Mutating a minibinder against a bacterial ArsR-type protein

The target is a bacterial HTH arsR-type domain-containing protein.

Target sequence: MTVDSAQLAALGDTTRRRIFELIAERPRSVAEITRQVAVSQSAVSQHLKVLKSSRLVRAEPKGASNVYHIDPHGLGQMRAWLDRFWSKTLAAYKQAVETPPEERP

Starting minibinder: PSPEERARRAAELAGILETLNGIEFSDEELREALAILRRARGTGSPELAALERVVERVLERRRQ

Backbone model:
Amino acid sequence: MTVDSAQLAALGDTTRRRIFELIAERPRSVAEITRQVAVSQSAVSQHLKVLKSSRLVRAEPKGASNVYHIDPHGLGQMRAWLDRFWSKTLAAYKQAVETPPEERP
Amino acid sequence: PSPEERARRAAELAGILETLNGIEFSDEELREALAILRRARGTGSPELAALERVVERVLERRRQ
């Protein structure tokens, strides 16, 4: 399982990460998200477009607006990446104890 | 890459890790990871020290 590099890039923006965290707590509309962040509703909508295109959130139409949910597929890919990151980090810890680091560039 | 670009990339990665660890792991799991990272301080690894700070920040945010 390999996380999409576009998904990691989608989480590179501080505001976009906050929006993602808000949706992870519970589903939210654009208006609800906008009340929690320091950017305009149009900026929130653009951030949500990026998160949706990266499969990190999905839109549920509700009347004239959307309610945004975590996309379980994208979150699962991020969890797998996070688990591999921790595994590599712990392996690097073991190597730092056993192997000299001066061989790295 | 310039020192400024390396610092920017490191900050970006730290933020991504804060978000993902905050979403995916319980307080108990994060505290266990923190205990491991604190024991690893003797290695002098700057990567492990940065990760220790990430986990501390996640736990700090949850107290609010």

Every structure and binding change described here is a computed prediction, not a measurement.

Round 1 tries I23->K and V55->Y on the starting design, our first reference. Binder I23 rests on target F20 and A24, and binder V55 on target W86. Would this variant hurt the binder's predicted grip?

Result: Yes, it is predicted to weaken binding. The variant cannot be placed reliably, so its contacts are unknown. A charge or a bulky ring may suit these nonpolar spots poorly.

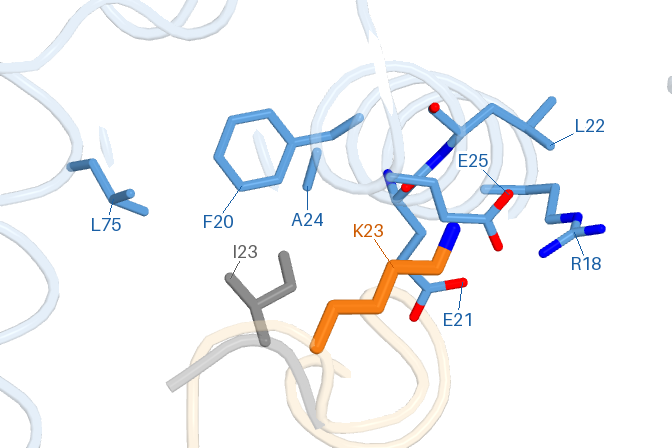
I23->K laid onto the reference pose, with the old side chain gray, the new one orange, and target residues including F20, E21 and A24 blue. Only one of the repeated predictions is pictured each time, with dashes for its possible hydrogen bonds; the discussion ignores those that don't recur across predictions.

Round 2 makes E24->K and F25->D. Binder E24 touches target L75 and L82 and forms a salt bridge with R79. Binder F25, in the following loop, lies against target R79, L82 and W86. What's the verdict?

Result: Unfavourable, with weaker predicted binding. No trustworthy pose emerges, though lysine could plausibly repel target R79.

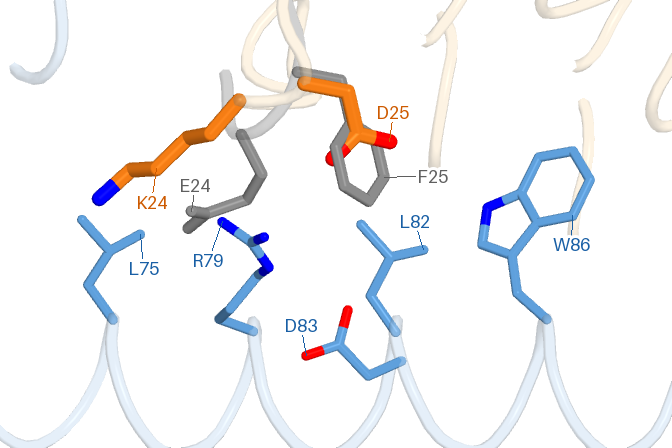
E24->K and F25->D overlaid on the reference pose, near target R79, L82 and W86.

Round 3 tests L17->F, where the binder's first helix meets target W81 and F85. Does the variant show enhanced predicted affinity over the reference?

Result: No, modelled affinity is diminished. The binding geometry is uncertain, but a rigid ring may fit these two aromatics less well than leucine does.

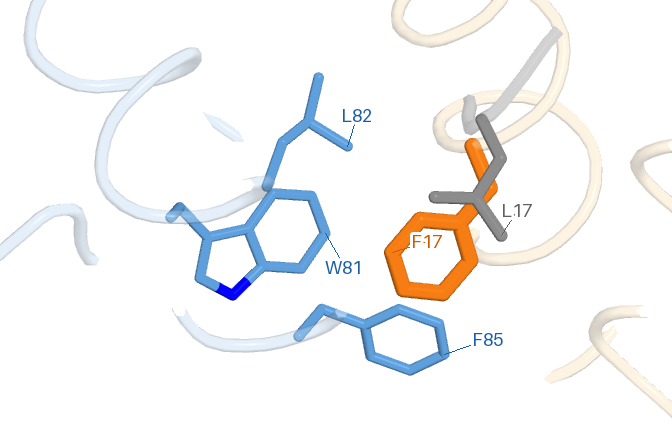
L17->F beside target W81, L82 and F85.

Round 4 pairs E12->I with A40->G. Binder E12 sits against target G12, and binder A40 against target Y93. Keep or toss?

Result: Toss; predicted binding worsens. There is no dependable structure to inspect. Glycine might loosen the binder's second helix, but either mutation could be responsible.

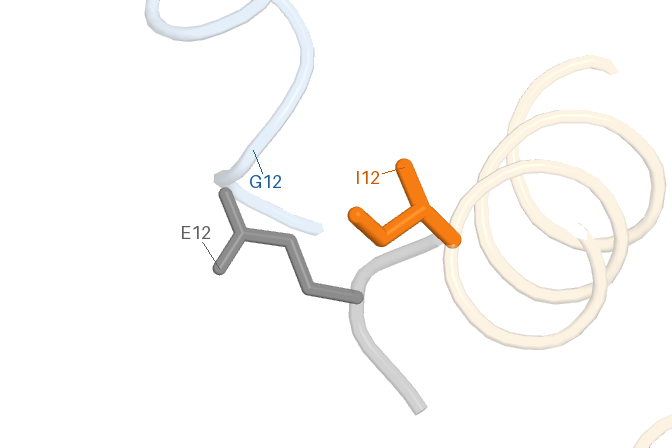
E12->I overlaid on the reference pose, next to target G12.

Round 5 brings I16->M and R61->N. Binder I16 touches target L11, while binder R61 forms a salt bridge with target E21 near the like-charged R18. Do these mutations damage the interface?

Result: Yes, binding is expected to suffer. With the variant's placement unresolved, contacts cannot tell us why.

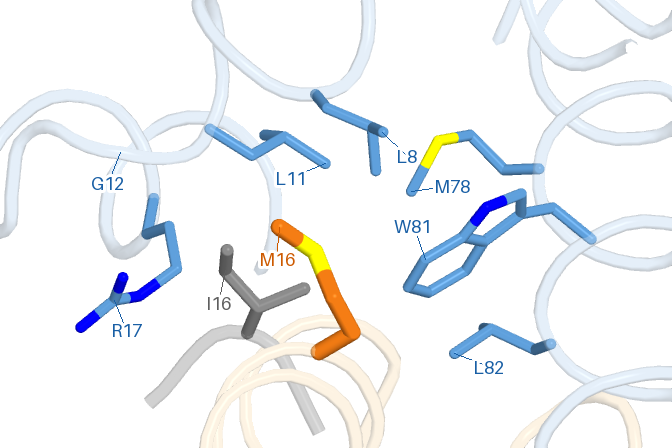
I16->M among target L8, L11 and M78.

Round 6 makes T19->V and L20->I. Binder T19 touches target F20 and hydrogen-bonds to E21, and binder L20 nestles against target M78, W81 and L82. What does the pair do to predicted affinity?

Result: It reduces it, leaving no convincing pose. Valine lacks threonine's hydrogen-bonding hydroxyl, and isoleucine branches closer to the backbone than leucine. Either difference could matter.

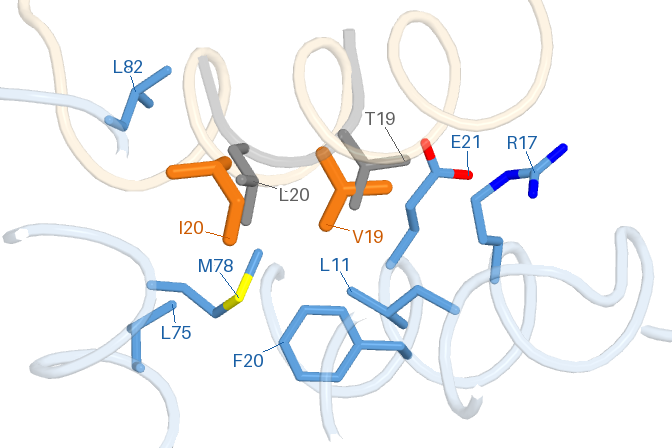
T19->V and L20->I with target F20, E21, M78 and L82.

Round 7 tries N21->D and F25->Y. Both binder residues touch target L82 and W86, with the asparagine hydrogen-bonding to W86 and the phenylalanine also reaching R79. Would this hurt the modelled grip?

Result: Yes, predicted binding weakens, so the starting design is still the reference. The complex is too uncertain to interpret, although a new charge at binder position 21 may be costly to shield from water.

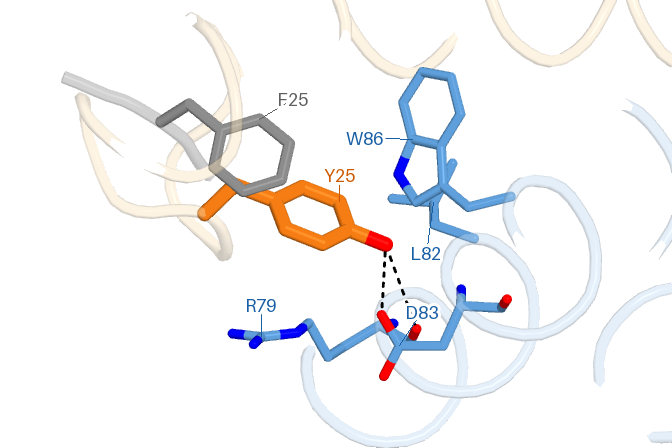
F25->Y near target R79, L82, D83 and W86.

Round 8 makes A33->K in the binder's second helix, where the alanine touches target W86. What's the verdict on this one?

Result: Favourable: predicted binding improves greatly, and this becomes the reference. Binder K33 still leans on target W86. Lysine's long hydrocarbon stem and positive tip can both suit an aromatic ring, but the contacts alone do not explain so large a gain.

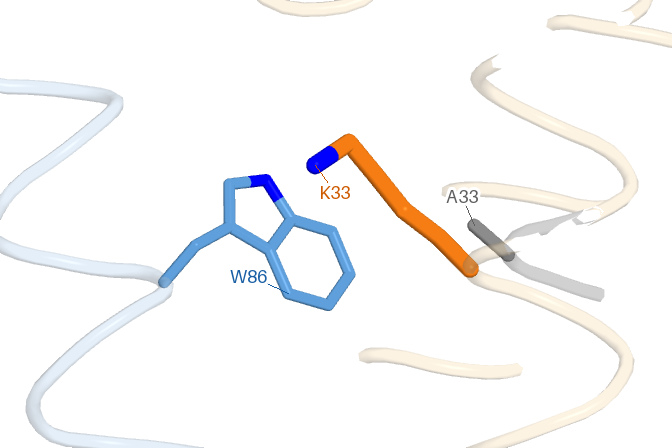
A33->K beside target W86.

Round 9 combines I16->D and E24->I. In this reference, binder I16 touches target L8 and L11. Binder E24 touches target L75, R79 and L82, with a backbone hydrogen bond to R79. Is predicted affinity enhanced?

Result: No, it is sharply diminished in the prediction. Binder D16 only grazes target L8, while binder I24 adds target M78 but loses the backbone bond. Binder E12 and G15 also lose their contacts with target G12 and R17. A charge on a greasy patch is a likely culprit, though it is not tested alone.

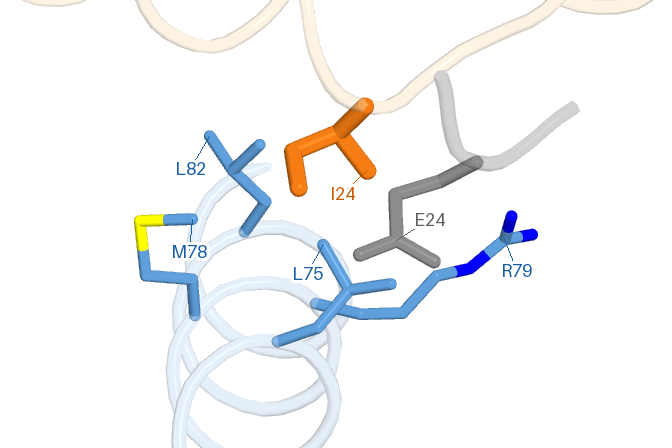
E24->I among target L75, M78, R79 and L82.

Round 10 tries I16->V and L48->Y. Binder I16 meets target L8 and L11, and binder L48, in the third helix, meets target Y93. Keep or toss, binding-wise?

Result: Either; predicted binding is about the same, and the reference stays. Binder V16 holds only target L11, while binder Y48 lies against target T89 and Y93 and hydrogen-bonds to their backbone. Gains and losses may cancel.

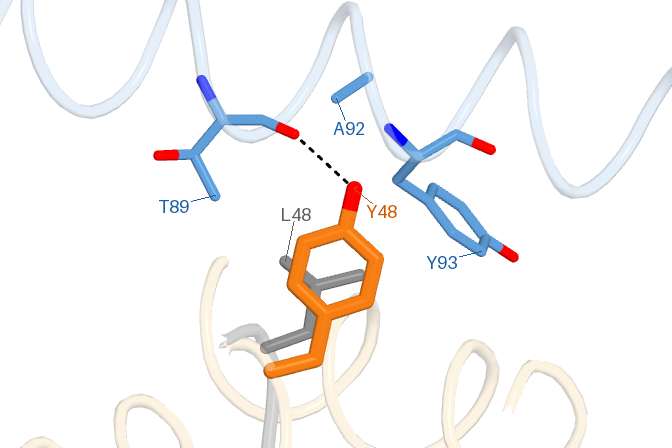
L48->Y beside target T89, A92 and Y93.

Round 11 tests E24->L alone, at the end of the binder's first helix, where the glutamate contacts target L75, R79 and L82. Does it damage the interface?

Result: No, binding is expected to hold, though the mutation is not carried forward. Leucine keeps those neighbours and the backbone hydrogen bond to target R79, suggesting that the negative charge is dispensable here.

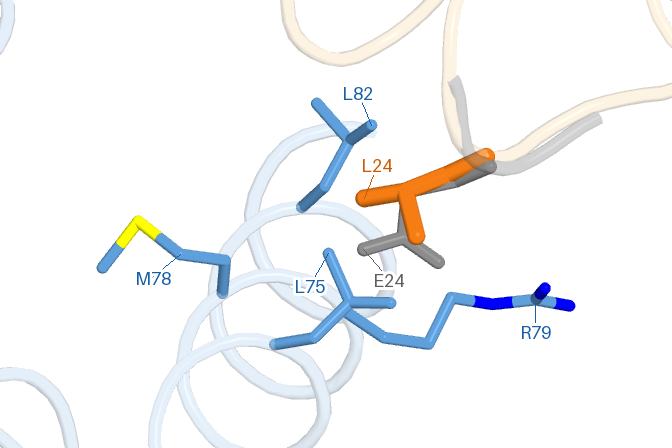
E24->L with target L75, M78, R79 and L82.

Round 12 makes I16->Y and L37->F. Binder I16 lies on target L8 and L11, and binder L37 on target W86. What happens to predicted affinity?

Result: It drops steeply, and the binder has no reliable placement. One or both rings may be too bulky for sites that accommodate branched aliphatic side chains.

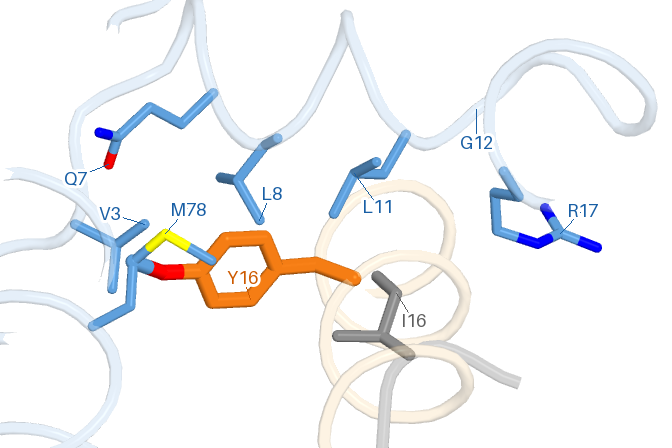
I16->Y near target Q7, L8 and L11.

Round 13 pairs L13->F with N21->S. Binder L13 just brushes target W81, while binder N21 touches target L82 and hydrogen-bonds to W86. Would this variant hurt the predicted grip?

Result: No, it is predicted to improve it, and both mutations join the reference. Binder F13 now reaches target W81 and F85, and binder S21 keeps the bond to target W86. Binder T19 and L37 also gain contact with target R17 and L90, respectively. Fuller aromatic packing probably helps, but the credit belongs to the pair.

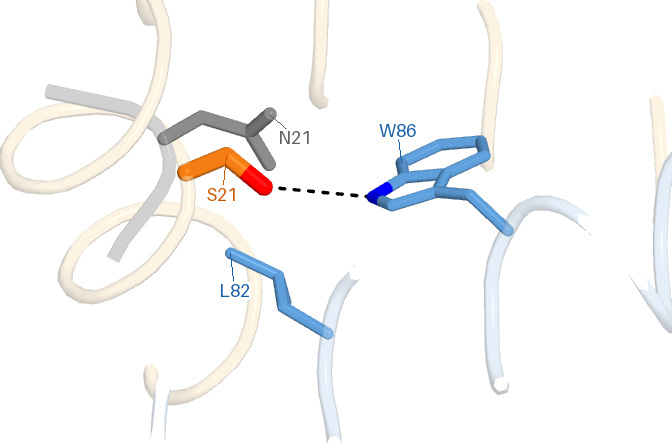
N21->S beside target L82 and W86.

Round 14 tries G15->Y and K33->V. Binder G15 scarcely reaches target R17, and binder K33 rests on target W86. What's the verdict?

Result: Unfavourable, with much weaker predicted binding and no credible pose. Losing the lysine that helped in round 8 is a reasonable suspect, although tyrosine may also crowd the space beside the first helix.

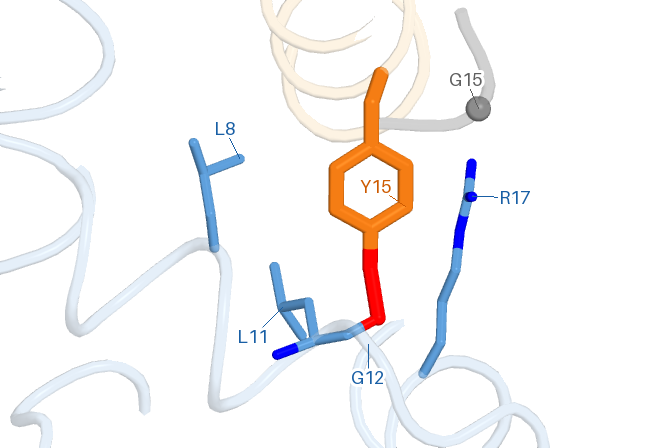
G15->Y near target L8, L11, G12 and R17.

Round 15 makes G15->Q and I23->F. Binder G15 skims target R17, while binder I23 sits against target F20, E21 and A24. Does predicted affinity rise above the reference's?

Result: No, computed affinity is greatly diminished. Binder Q15 makes only glancing contacts, and binder F23 meets target A24 and L75. The whole pose shifts, pulling binder L17 off target W81 and F85. Added bulk at either position may be levering the helix out of its seat.

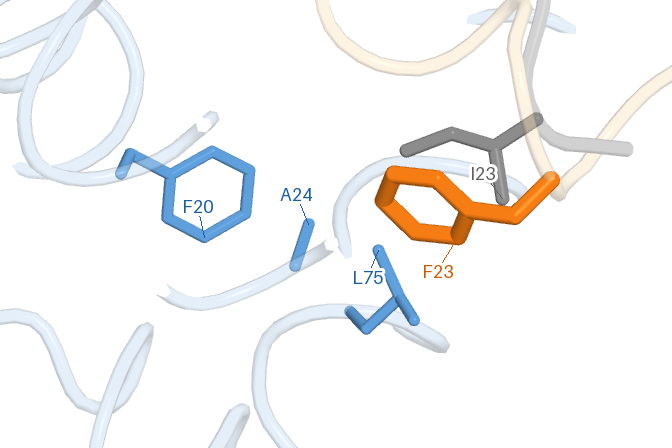
I23->F with target F20, A24 and L75, the old binder laid onto the new pose.

Round 16 combines E24->L and F25->E. Binder E24 contacts target L75, R79 and L82, hydrogen-bonding with R79, and binder F25 covers target R79, L82 and W86. Keep or toss?

Result: Keep; predicted binding improves, making this the reference. Binder L24 adds target M78 and retains its backbone bond to R79. Binder E25 touches target L82 and hydrogen-bonds to W86. Since E24->L was neutral on an earlier reference, the gain may come from the new glutamate or from the combination, which moves the negative charge one position along.

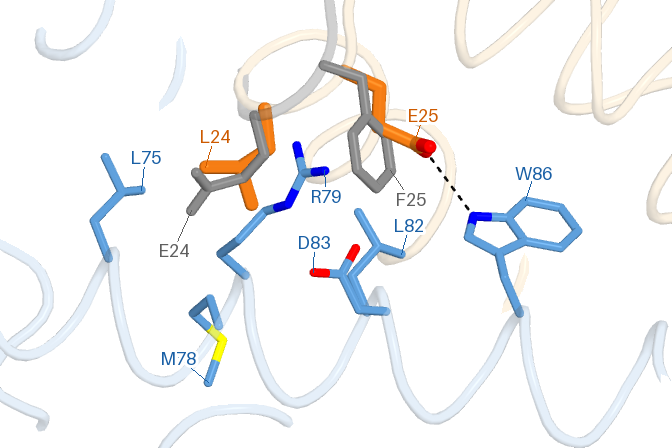
E24->L and F25->E among target M78, R79, L82 and W86.

Round 17 tries F13->W and I16->T. Binder F13 presses against target W81 and F85, and binder I16 against target L8 and L11. Does this pair damage the interface?

Result: Yes, binding is predicted to suffer. Binder W13 finds no stable contact, and binder T16 trades nonpolar packing for a hydrogen bond to the backbone of target L11. That bond apparently fails to repay the packing lost at both sites.

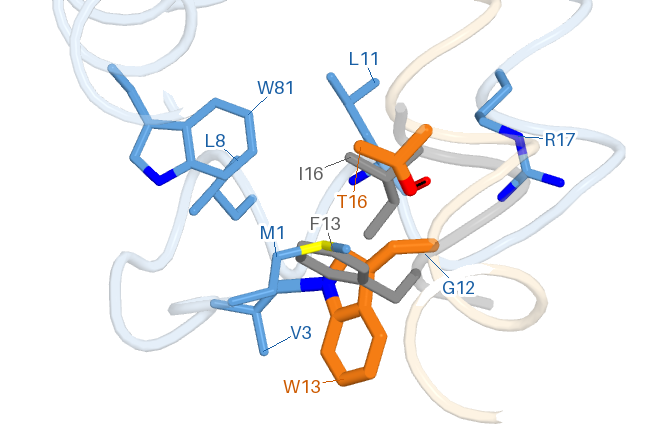
F13->W and I16->T near target L8, L11 and W81.

Round 18 tests T19->E. The binder's threonine touches target R17 and E21 and hydrogen-bonds to the latter. What does this do to predicted affinity?

Result: It reduces it severely. Binder E19 still touches target R17, but now places its negative charge near target E21. Replacing a hydrogen bond with repulsion is the likely cause.

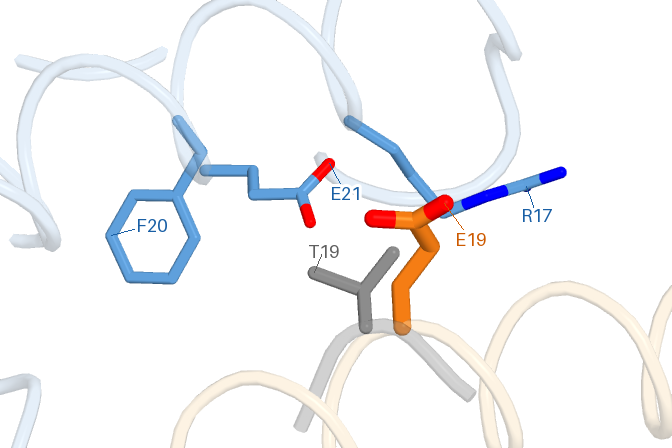
T19->E beside target R17, F20 and E21.

Round 19 makes R61->I in the binder's third helix. The arginine forms a salt bridge with target E21 and lies close to target R18. Would the change hurt the modelled grip?

Result: No, predicted binding holds about steady, and the reference is unchanged. Binder I61 has no lasting contact with the target. Losing the salt bridge may be offset by relief from the neighbouring positive charge.

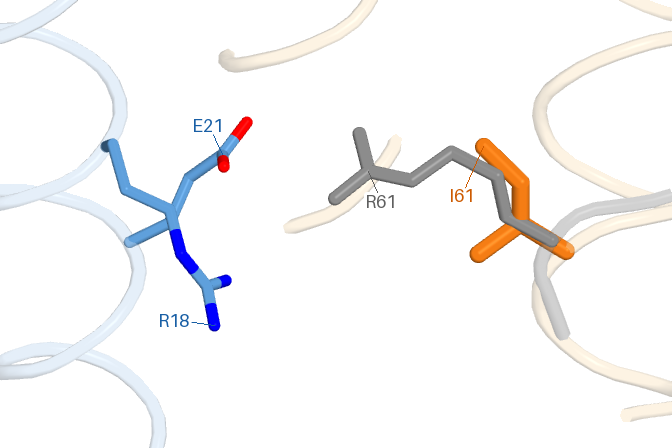
R61->I with target R18 and E21.

The best design overall comes from round 16 and carries L13->F, N21->S, E24->L, F25->E and A33->K. It is predicted to bind far better than the start, with a confidently modelled interface.

Final sequence: PSPEERARRAAEFAGILETLSGILESDEELREKLAILRRARGTGSPELAALERVVERVLERRRQ

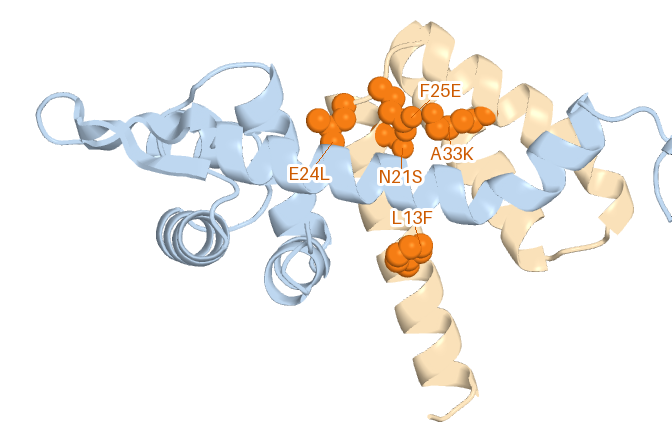
The final complex, with the target pale blue, the binder pale orange, and side chains that differ from the start as orange spheres.

The predictions favor a binder whose first helix presents a closely fitted nonpolar face. Binder F13 and L17 cover target W81 and F85, binder I16 and L20 meet the patch around target L8, L11 and M78, and binder I23 rests on target F20 and A24. Size seems to matter: phenylalanine at binder position 17 loses on its own, as do pairs containing tryptophan at 13, tyrosine at 16 or phenylalanine at 23. Of the replacements at 16, only valine appears in a variant that holds steady.

Target W86 is the other focus. The predictions favor surrounding it with lysine at binder position 33, the clearest single gain, aliphatic side chains at 37, 51 and 55, and a hydrogen-bond acceptor such as glutamate at 25, paired with leucine at 24. Further along, binder I36, A40, T43 and L48 gather around target Y93.

Among polar contacts, the predictions favor keeping threonine at binder position 19 as a partner for target E21, whereas the salt bridge from binder R61 appears optional. They argue against a negative charge at binder position 19 and, more tentatively because the mutations came in pairs, against polar residues at 16, extra bulk at 15, and a positive charge at 24 facing target R79.